A binder for the chemotaxis protein CheW faces a mixed surface, where hydrophobic side chains lie among charged groups and exposed backbone. Covering the greasy parts can repay the cost of association, but any polar group buried alongside them needs a partner to replace its water.

Target sequence: MDKTPPPAGAANKTPPPAGAAYLLLDVAGVPCALPRAAVSEVLPLPNLFRPPTLGPLLAGFLNLGGEPVPVVDLARLFGLRAEAREPGAYDHLVLAADRATAFLVDRASDLVTVAPEAVRPVSGRQTLNGCVEAEITLGDRLVHALAPGRILTVEEQERLSALTRAAQERLAALSAG

Starting minibinder, 63 residues: MAFDYRRSPSFREAVEELAERLGDREEARRRLDRFFERYRDQFLQNDRLFAASRRIIVELLLR

Computed backbone of the complex, before any changes:
């Protein structure tokens, strides 16, 4: 978000079109992207806390100084894989900007700036659990730009919050020894 | 299995790349140290895996 107040007059020249920055992702072979502003960190080959009951969407919890952050398995969320899996050699966690959720992806491959004309907004109803906000053209490939606020429904967010609280209690109990 | 990121060749390369982009080697090292110390309990089992994501990590640390 630009915090600068808009100028009162528009007599000055229009600034050049700004590109938008995206983190490029591979989710079970499907090219995806997140806006740079939606990303706090990328973590390679994470060790996750995996309590016995995770539900269908979670790969586990990232333990940040005793604070569990739920890790959503995007391939399973998008229906691209049926089973939980062990992390591969290039698996990444993408920590969301609010640091409340992370996403497991098959690979975070690049961070690129994309000209505005390469980004075509779409309604998003047709693919990837309805969370695609735009299609990005990179060479002869289409990349699905994900809407960060639509990746999880309100119900899914509430479920994750409950699982996260349970994980916090288990981590606290393990520490209290 | 203890991975000492400060001794890895990829950490040194990341410091050089970030320092060039920031124009400040001390700040580059501080940002990379904060990143690795924050996540040291979670990962970074060997240098090869860090090397695979080094460019992305440097780009994210430029903000």
């Amino acid at each position: 978000m630009d915090k600068t107040p808009p100028p009162a007059g528009a007599a000055n020249k229009t600034p050049p079109p700004a590109g938008a920055a995206y983190l490029l992702l591979d989710v079970a072979g499907v090219p995806c992207a997140l806006p740079r502003a939606a990303v706090s960190e990328v973590l390679p080959l994470p060790n996750l806390f995996r309590p016995p009951t995770l539900g269908p969407l979670l790969a586990g919890f990232l333990n940040l100084g005793g604070e569990p952050v739920p890790v959503v398995d995007l391939a399973r969320l998008f229906g691209l894989r049926a089973e939980a899996r062990e992390p591969g050699a290039y698996d990444h966690l993408v920590l969301a900007a609010d640091r409340a959720t992370a996403f497991l992806v098959d690979r975070a491959s690049d961070l690129v700036t994309v000209a505005p004309e390469a980004v075509r907004p779409v309604s998003g109803r047709q693919t990837l659990n309805g969370c695609v906000e735009a299609e990005i053209t990179l060479g002869d490939r289409l990349v699905h730009a994900l809407a960060p606020g639509r990746i999880l429904t309100v119900e899914e967010q509430e479920r994750l919050s409950a699982l996260t609280r349970a994980a916090q209690e288990r981590l606290a109990a393990l520490s209290a020894g | 299995m203890a991975f000492d990121y400060r001794r890895s060749p990829s950490f040194r390369e990341a410091v050089e790349e970030l320092a060039e982009r920031l124009g400040d080697r001390e700040e580059a090292r501080r940002r990379l140290d904060r990143f690795f110390e924050r996540y040291r309990d979670q990962f970074l089992q060997n240098d090869r895996l860090f090397a695979a994501s080094r460019r992305i990590i440097v780009e994210l640390l430029l903000r």

All structures and outcomes here were predicted computationally, and none was tested by experiment. Target residues are labelled CheW, and all others belong to the binder.

## Variant 1: L49K

L49, in helix 3, had no assignable contacts, because the starting design could not be placed reliably. With L49K, the binder was predicted to grip better, and it became the current lead. K49 rested against CheW P44 and A89. Lysine may have suited this spot by combining a hydrocarbon stem with a water-friendly tip.

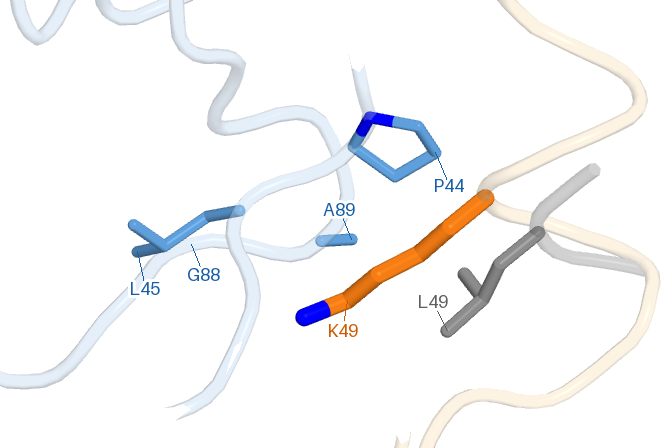
L49K near CheW P44, L45, G88 and A89, with the old side chain gray, the new one orange and target residues blue. Throughout, dashed lines are the polar contacts of just the one model drawn; a bond that most other predictions lack is treated as absent in the text.

## Variant 2: Y39Q and I56V

Y39, in helix 2, hydrogen-bonded to CheW E41 and touched CheW L43, L62 and L64. I56, in helix 3, met CheW L23, V42 and A108 to D110. The short version: likely worse binding, so neither was kept. No reliable pose remained. Both substitutions removed hydrophobic surface, and either could have been responsible.

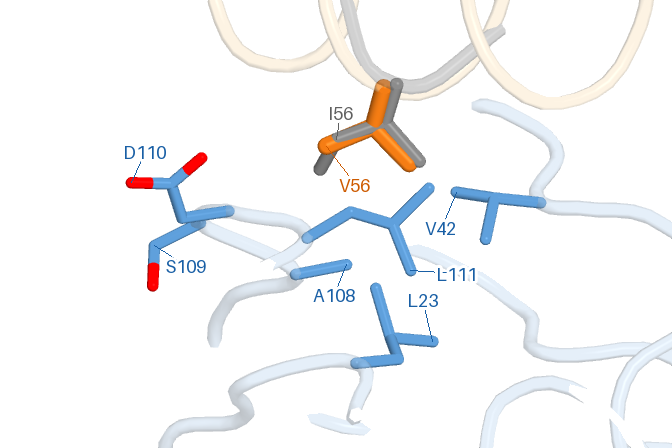
I56V among CheW L23, V42 and A108 to L111.

## Variant 3: L44I and S53Q

Loop residue L44 touched CheW N47, while S53, in helix 3, hydrogen-bonded to CheW H92. Introducing the pair lowered predicted binding, and the current lead stood. The binder's placement became uncertain, perhaps because glutamine needed more room or isoleucine constrained the loop.

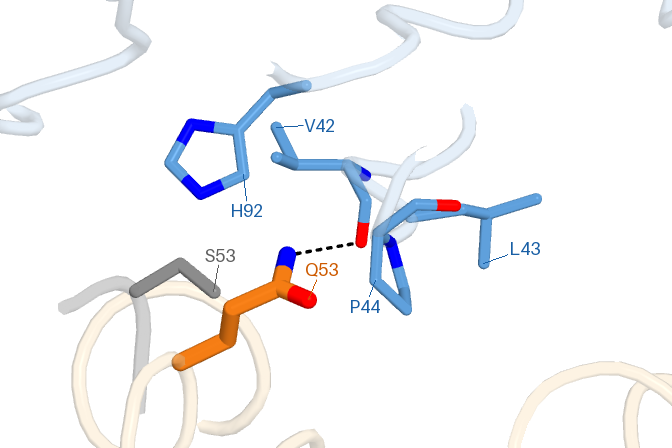
S53Q beside CheW V42, L43, P44 and H92.

## Variant 4: E13A

E13, in helix 1, had no consistent target contact. With E13A, the modelled grip improved, and the substitution was kept. Alanine also lacked a steady partner, though K49 gained a hydrogen bond to the CheW G88 backbone. Any benefit was probably indirect, possibly through alanine's preference for helices.

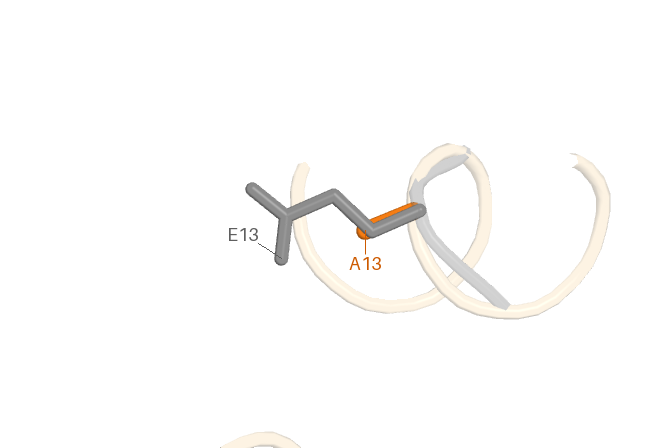
E13A, with no target residue near enough to draw.

## Variant 5: F43Q and S53A

Loop residue F43 lay against CheW L43, P44 and P46, and S53 hydrogen-bonded to CheW H92. In short, binding was likely better, and both were carried forward. Q43 formed hydrogen bonds with CheW N47, including one between backbones, while A53 still touched CheW H92. Better polar pairing may have helped, but neither substitution was tested alone.

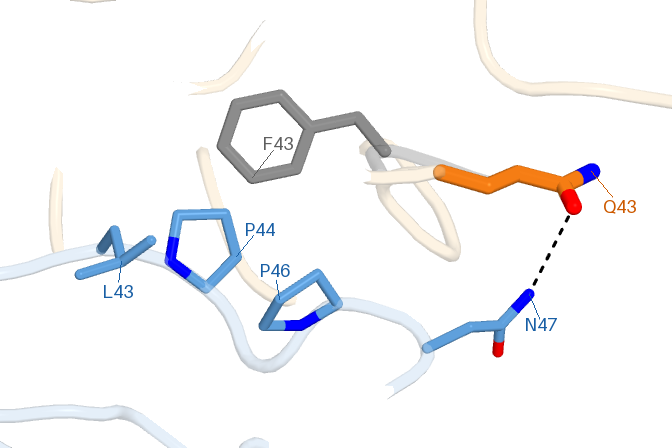
F43Q near CheW L43, P44, P46 and N47.

## Variant 6: A53S and I57M

In helix 3, A53 touched CheW H92, and I57 grazed CheW V42 and P44. Introducing these substitutions reduced computed binding, so both were dropped. Serine regained its hydrogen bond and methionine met CheW P44, but Q43 lost its backbone pairing with CheW N47. Losses elsewhere may have outweighed the local gains.

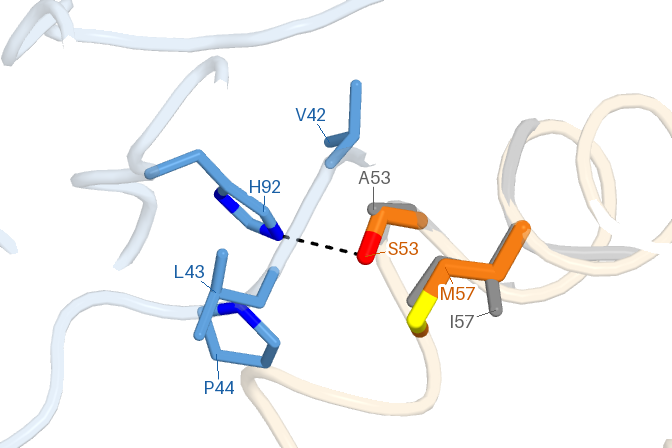
A53S and I57M beside CheW V42, L43, P44 and H92.

## Variant 7: L44P

L44 now rested on CheW P44 and P46. With L44P, the predicted grip weakened, and leucine stayed. Proline reached only CheW P44, and K49 lost a salt bridge to CheW D91. Proline's restricted backbone may have fitted this version of the loop poorly.

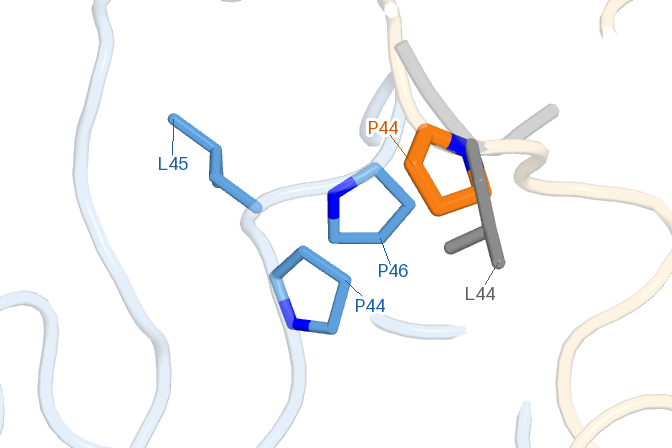
L44P against CheW P44, L45 and P46.

## Variant 8: A2P and F35M

A2, near the amino terminus, had no steady partner, while F35, in helix 2, touched CheW E41 and L43. The verdict was likely better binding, and both joined the current lead. P2 made no lasting contact, and M35 touched CheW E41. New hydrogen bonds from R38, Q45 and K49 to the target backbone suggested a resettled interface, attributable to neither substitution individually.

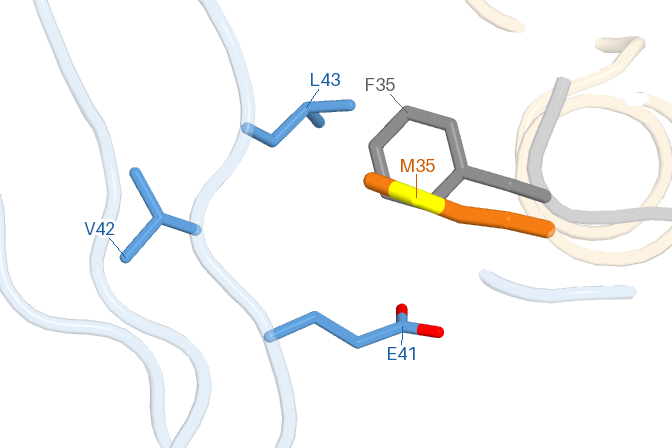
F35M near CheW E41, V42 and L43.

## Variant 9: D41G and L44P

In the loop, D41 brushed CheW N63 and G66, and L44 touched CheW P46. Introducing both raised predicted binding, and they were retained. G41 had no steady contact, the new proline met CheW P44, and Q42 and Q45 gained hydrogen bonds to the backbones of CheW F61 and L45, respectively. Flexible glycine may have accommodated the previously unfavorable proline, although A2P and F35M had also arrived since variant 7.

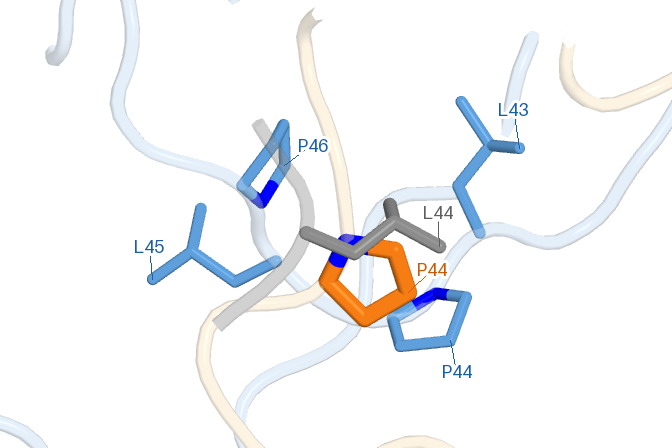
L44P alongside CheW L43 to P46.

## Variant 10: Q43W

Q43 now only skimmed CheW L45, P46 and N47. With Q43W, the modelled grip was far worse, and glutamine remained. Tryptophan settled against CheW L43 and P44, while R38 and Q42 lost their bonds to the backbones of CheW G65 and F61. The bulky ring probably shifted the loop.

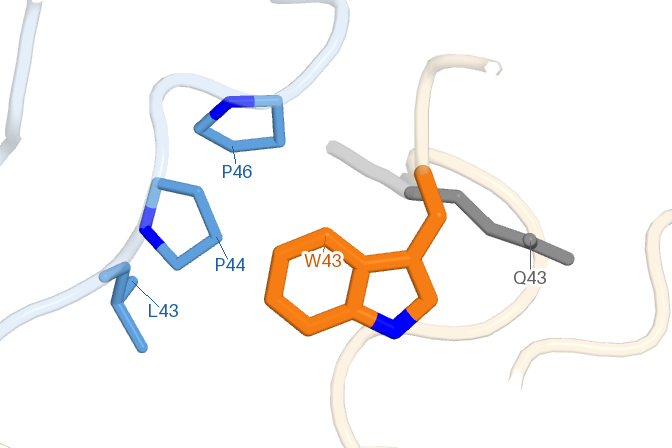
Q43W beside CheW L43, P44 and P46.

## Variant 11: R40F and F50Y

Loop residue R40 touched CheW N63 and G65, and F50, in helix 3, touched CheW P44. The short version: likely much worse binding, with neither kept. F40 held the same partners, but Y50 scarcely reached CheW P44, and Q42 and Q45 each lost a bond to the target backbone. Either substitution might have disturbed the loop's seating.

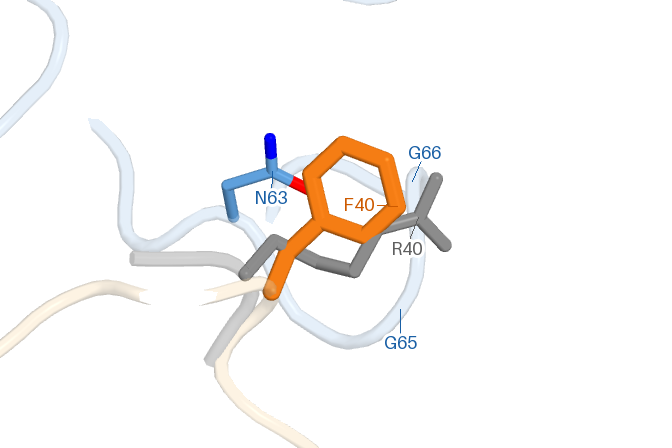
R40F near CheW N63, G65 and G66.

## Variant 12: Y39N and K49L

Y39 bridged CheW E41 and three target leucines. K49 lay along CheW L45, Y90 and D91 and hydrogen-bonded to CheW G88 and H92. Introducing the pair sharply lowered predicted binding, and it was discarded. N39 hydrogen-bonded to CheW E41 and R99 but, of the leucines, retained only CheW L43. L49 made merely glancing contacts. Lost packing at either position could have contributed.

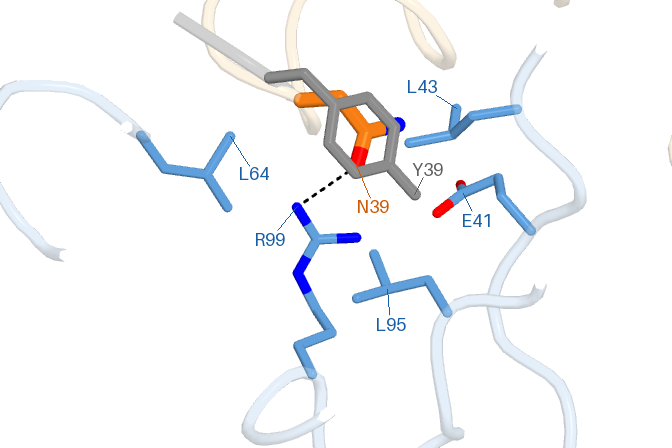
Y39N near CheW E41, L43, L64 and R99, with the old binder laid onto the new pose.

## Variant 13: P44W and A52S

The binder's P44 touched CheW P44, and A52, in helix 3, touched CheW Y90. With both substituted, the expected grip was about the same, so the current lead stayed. W44 covered CheW L43, P44 and P46, and S52 hydrogen-bonded to CheW H92. The loop traded some hydrogen bonds for others, so gains and losses may have cancelled.

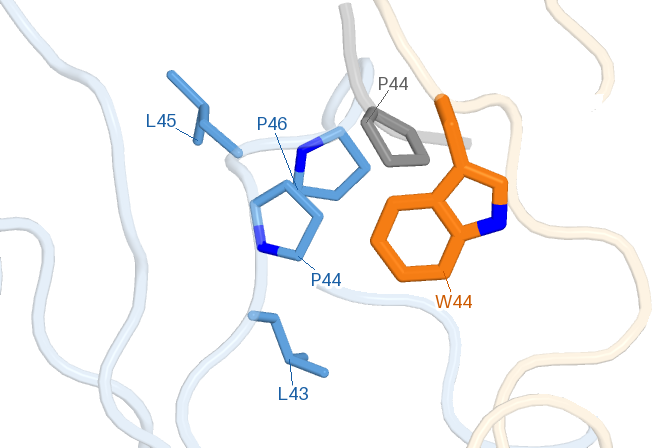
P44W against CheW L43 to P46.

## Variant 14: P44A and L60A

The binder's P44 rested on CheW P44, while L60, in helix 3, contacted CheW E41, V42 and L111. In brief, binding was likely far worse, and neither was adopted. No dependable pose emerged. Losing leucine's hydrophobic bulk was a plausible cause, but could not be separated from loosening the loop.

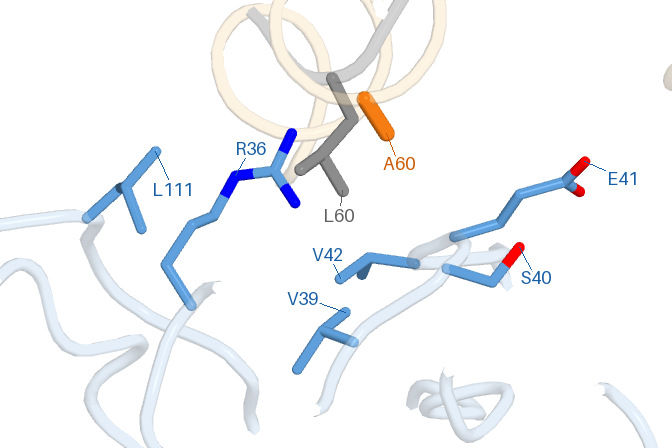
L60A near CheW E41, V42 and L111.

## Variant 15: Q42Y and K49L

Loop residue Q42 hydrogen-bonded to the backbones of CheW F61 and N63, and K49 to that of CheW G88. Introducing these substitutions greatly reduced computed binding, leaving the current lead unchanged. Y42 bonded instead to the CheW P44 backbone, while L49 touched CheW P44, A89 and D91 and kept a backbone bond to CheW H92. Neither replacement apparently reproduced the original side chain's polar contacts.

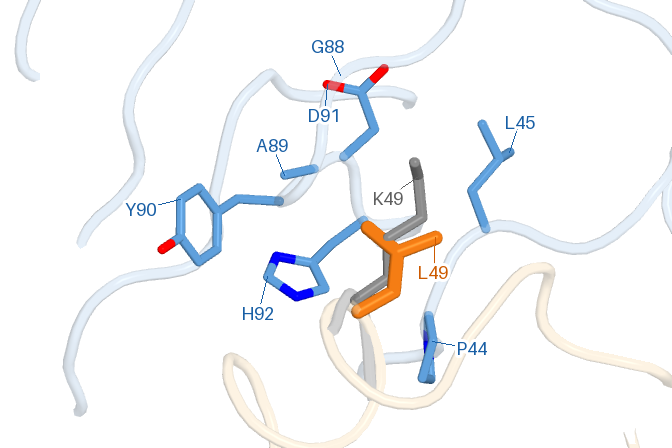
K49L among CheW P44, L45 and G88 to H92.

## Variant 16: I57T

I57 lay against CheW P44. With I57T, the predicted grip was far weaker, and isoleucine was retained. Threonine only grazed CheW V42, and Q42 and Q45 each lost a bond to the target backbone. The smaller, polar side chain probably removed packing that also helped position the loop.

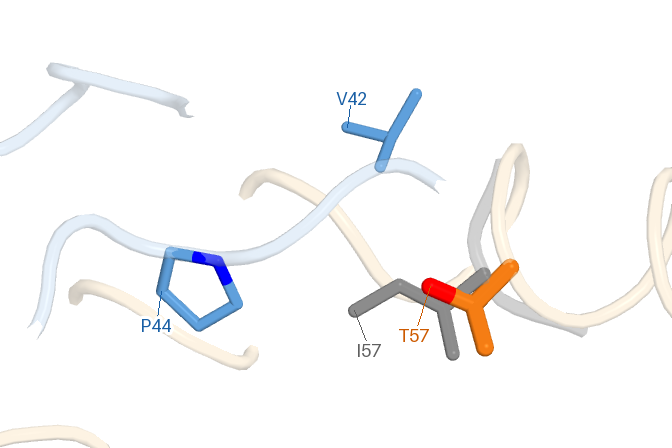
I57T beside CheW V42 and P44.

## What the predictions favored

The best design was variant 9, predicted to bind far better than the start. It carried A2P, E13A, F35M, D41G, F43Q, L44P, L49K and S53A.

Final sequence: MPFDYRRSPSFRAAVEELAERLGDREEARRRLDRMFERYRGQQPQNDRKFAAARRIIVELLLR

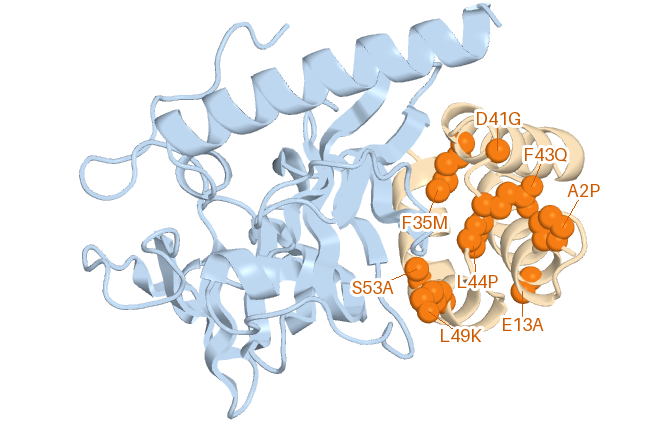
The final complex, with CheW pale blue, the binder pale orange and side chains that differ from the start as orange spheres.

The predictions favored substantial hydrophobic side chains over the target's strands: aromatic Y39 against CheW L43, L62 and L64, with a hydrogen bond to CheW E41, and aliphatic I56, I57 and L60 across CheW L23, V42, P44 and L111. Among these, only I57 was tested alone. They also favored polar residues paired with the target backbone, notably R38, Q42, Q45 and the long lysine at 49, together with a small residue at 53 facing CheW H92.

The changes to avoid, by the same predictions, were shrinking those hydrophobic residues, placing tryptophan at 43, and replacing Q42 and K49 with greasier side chains. Proline at 44 was favored only in a background that included G41. Added contact generally brought no predicted benefit when it cost the loop its existing hydrogen bonds to the CheW backbone.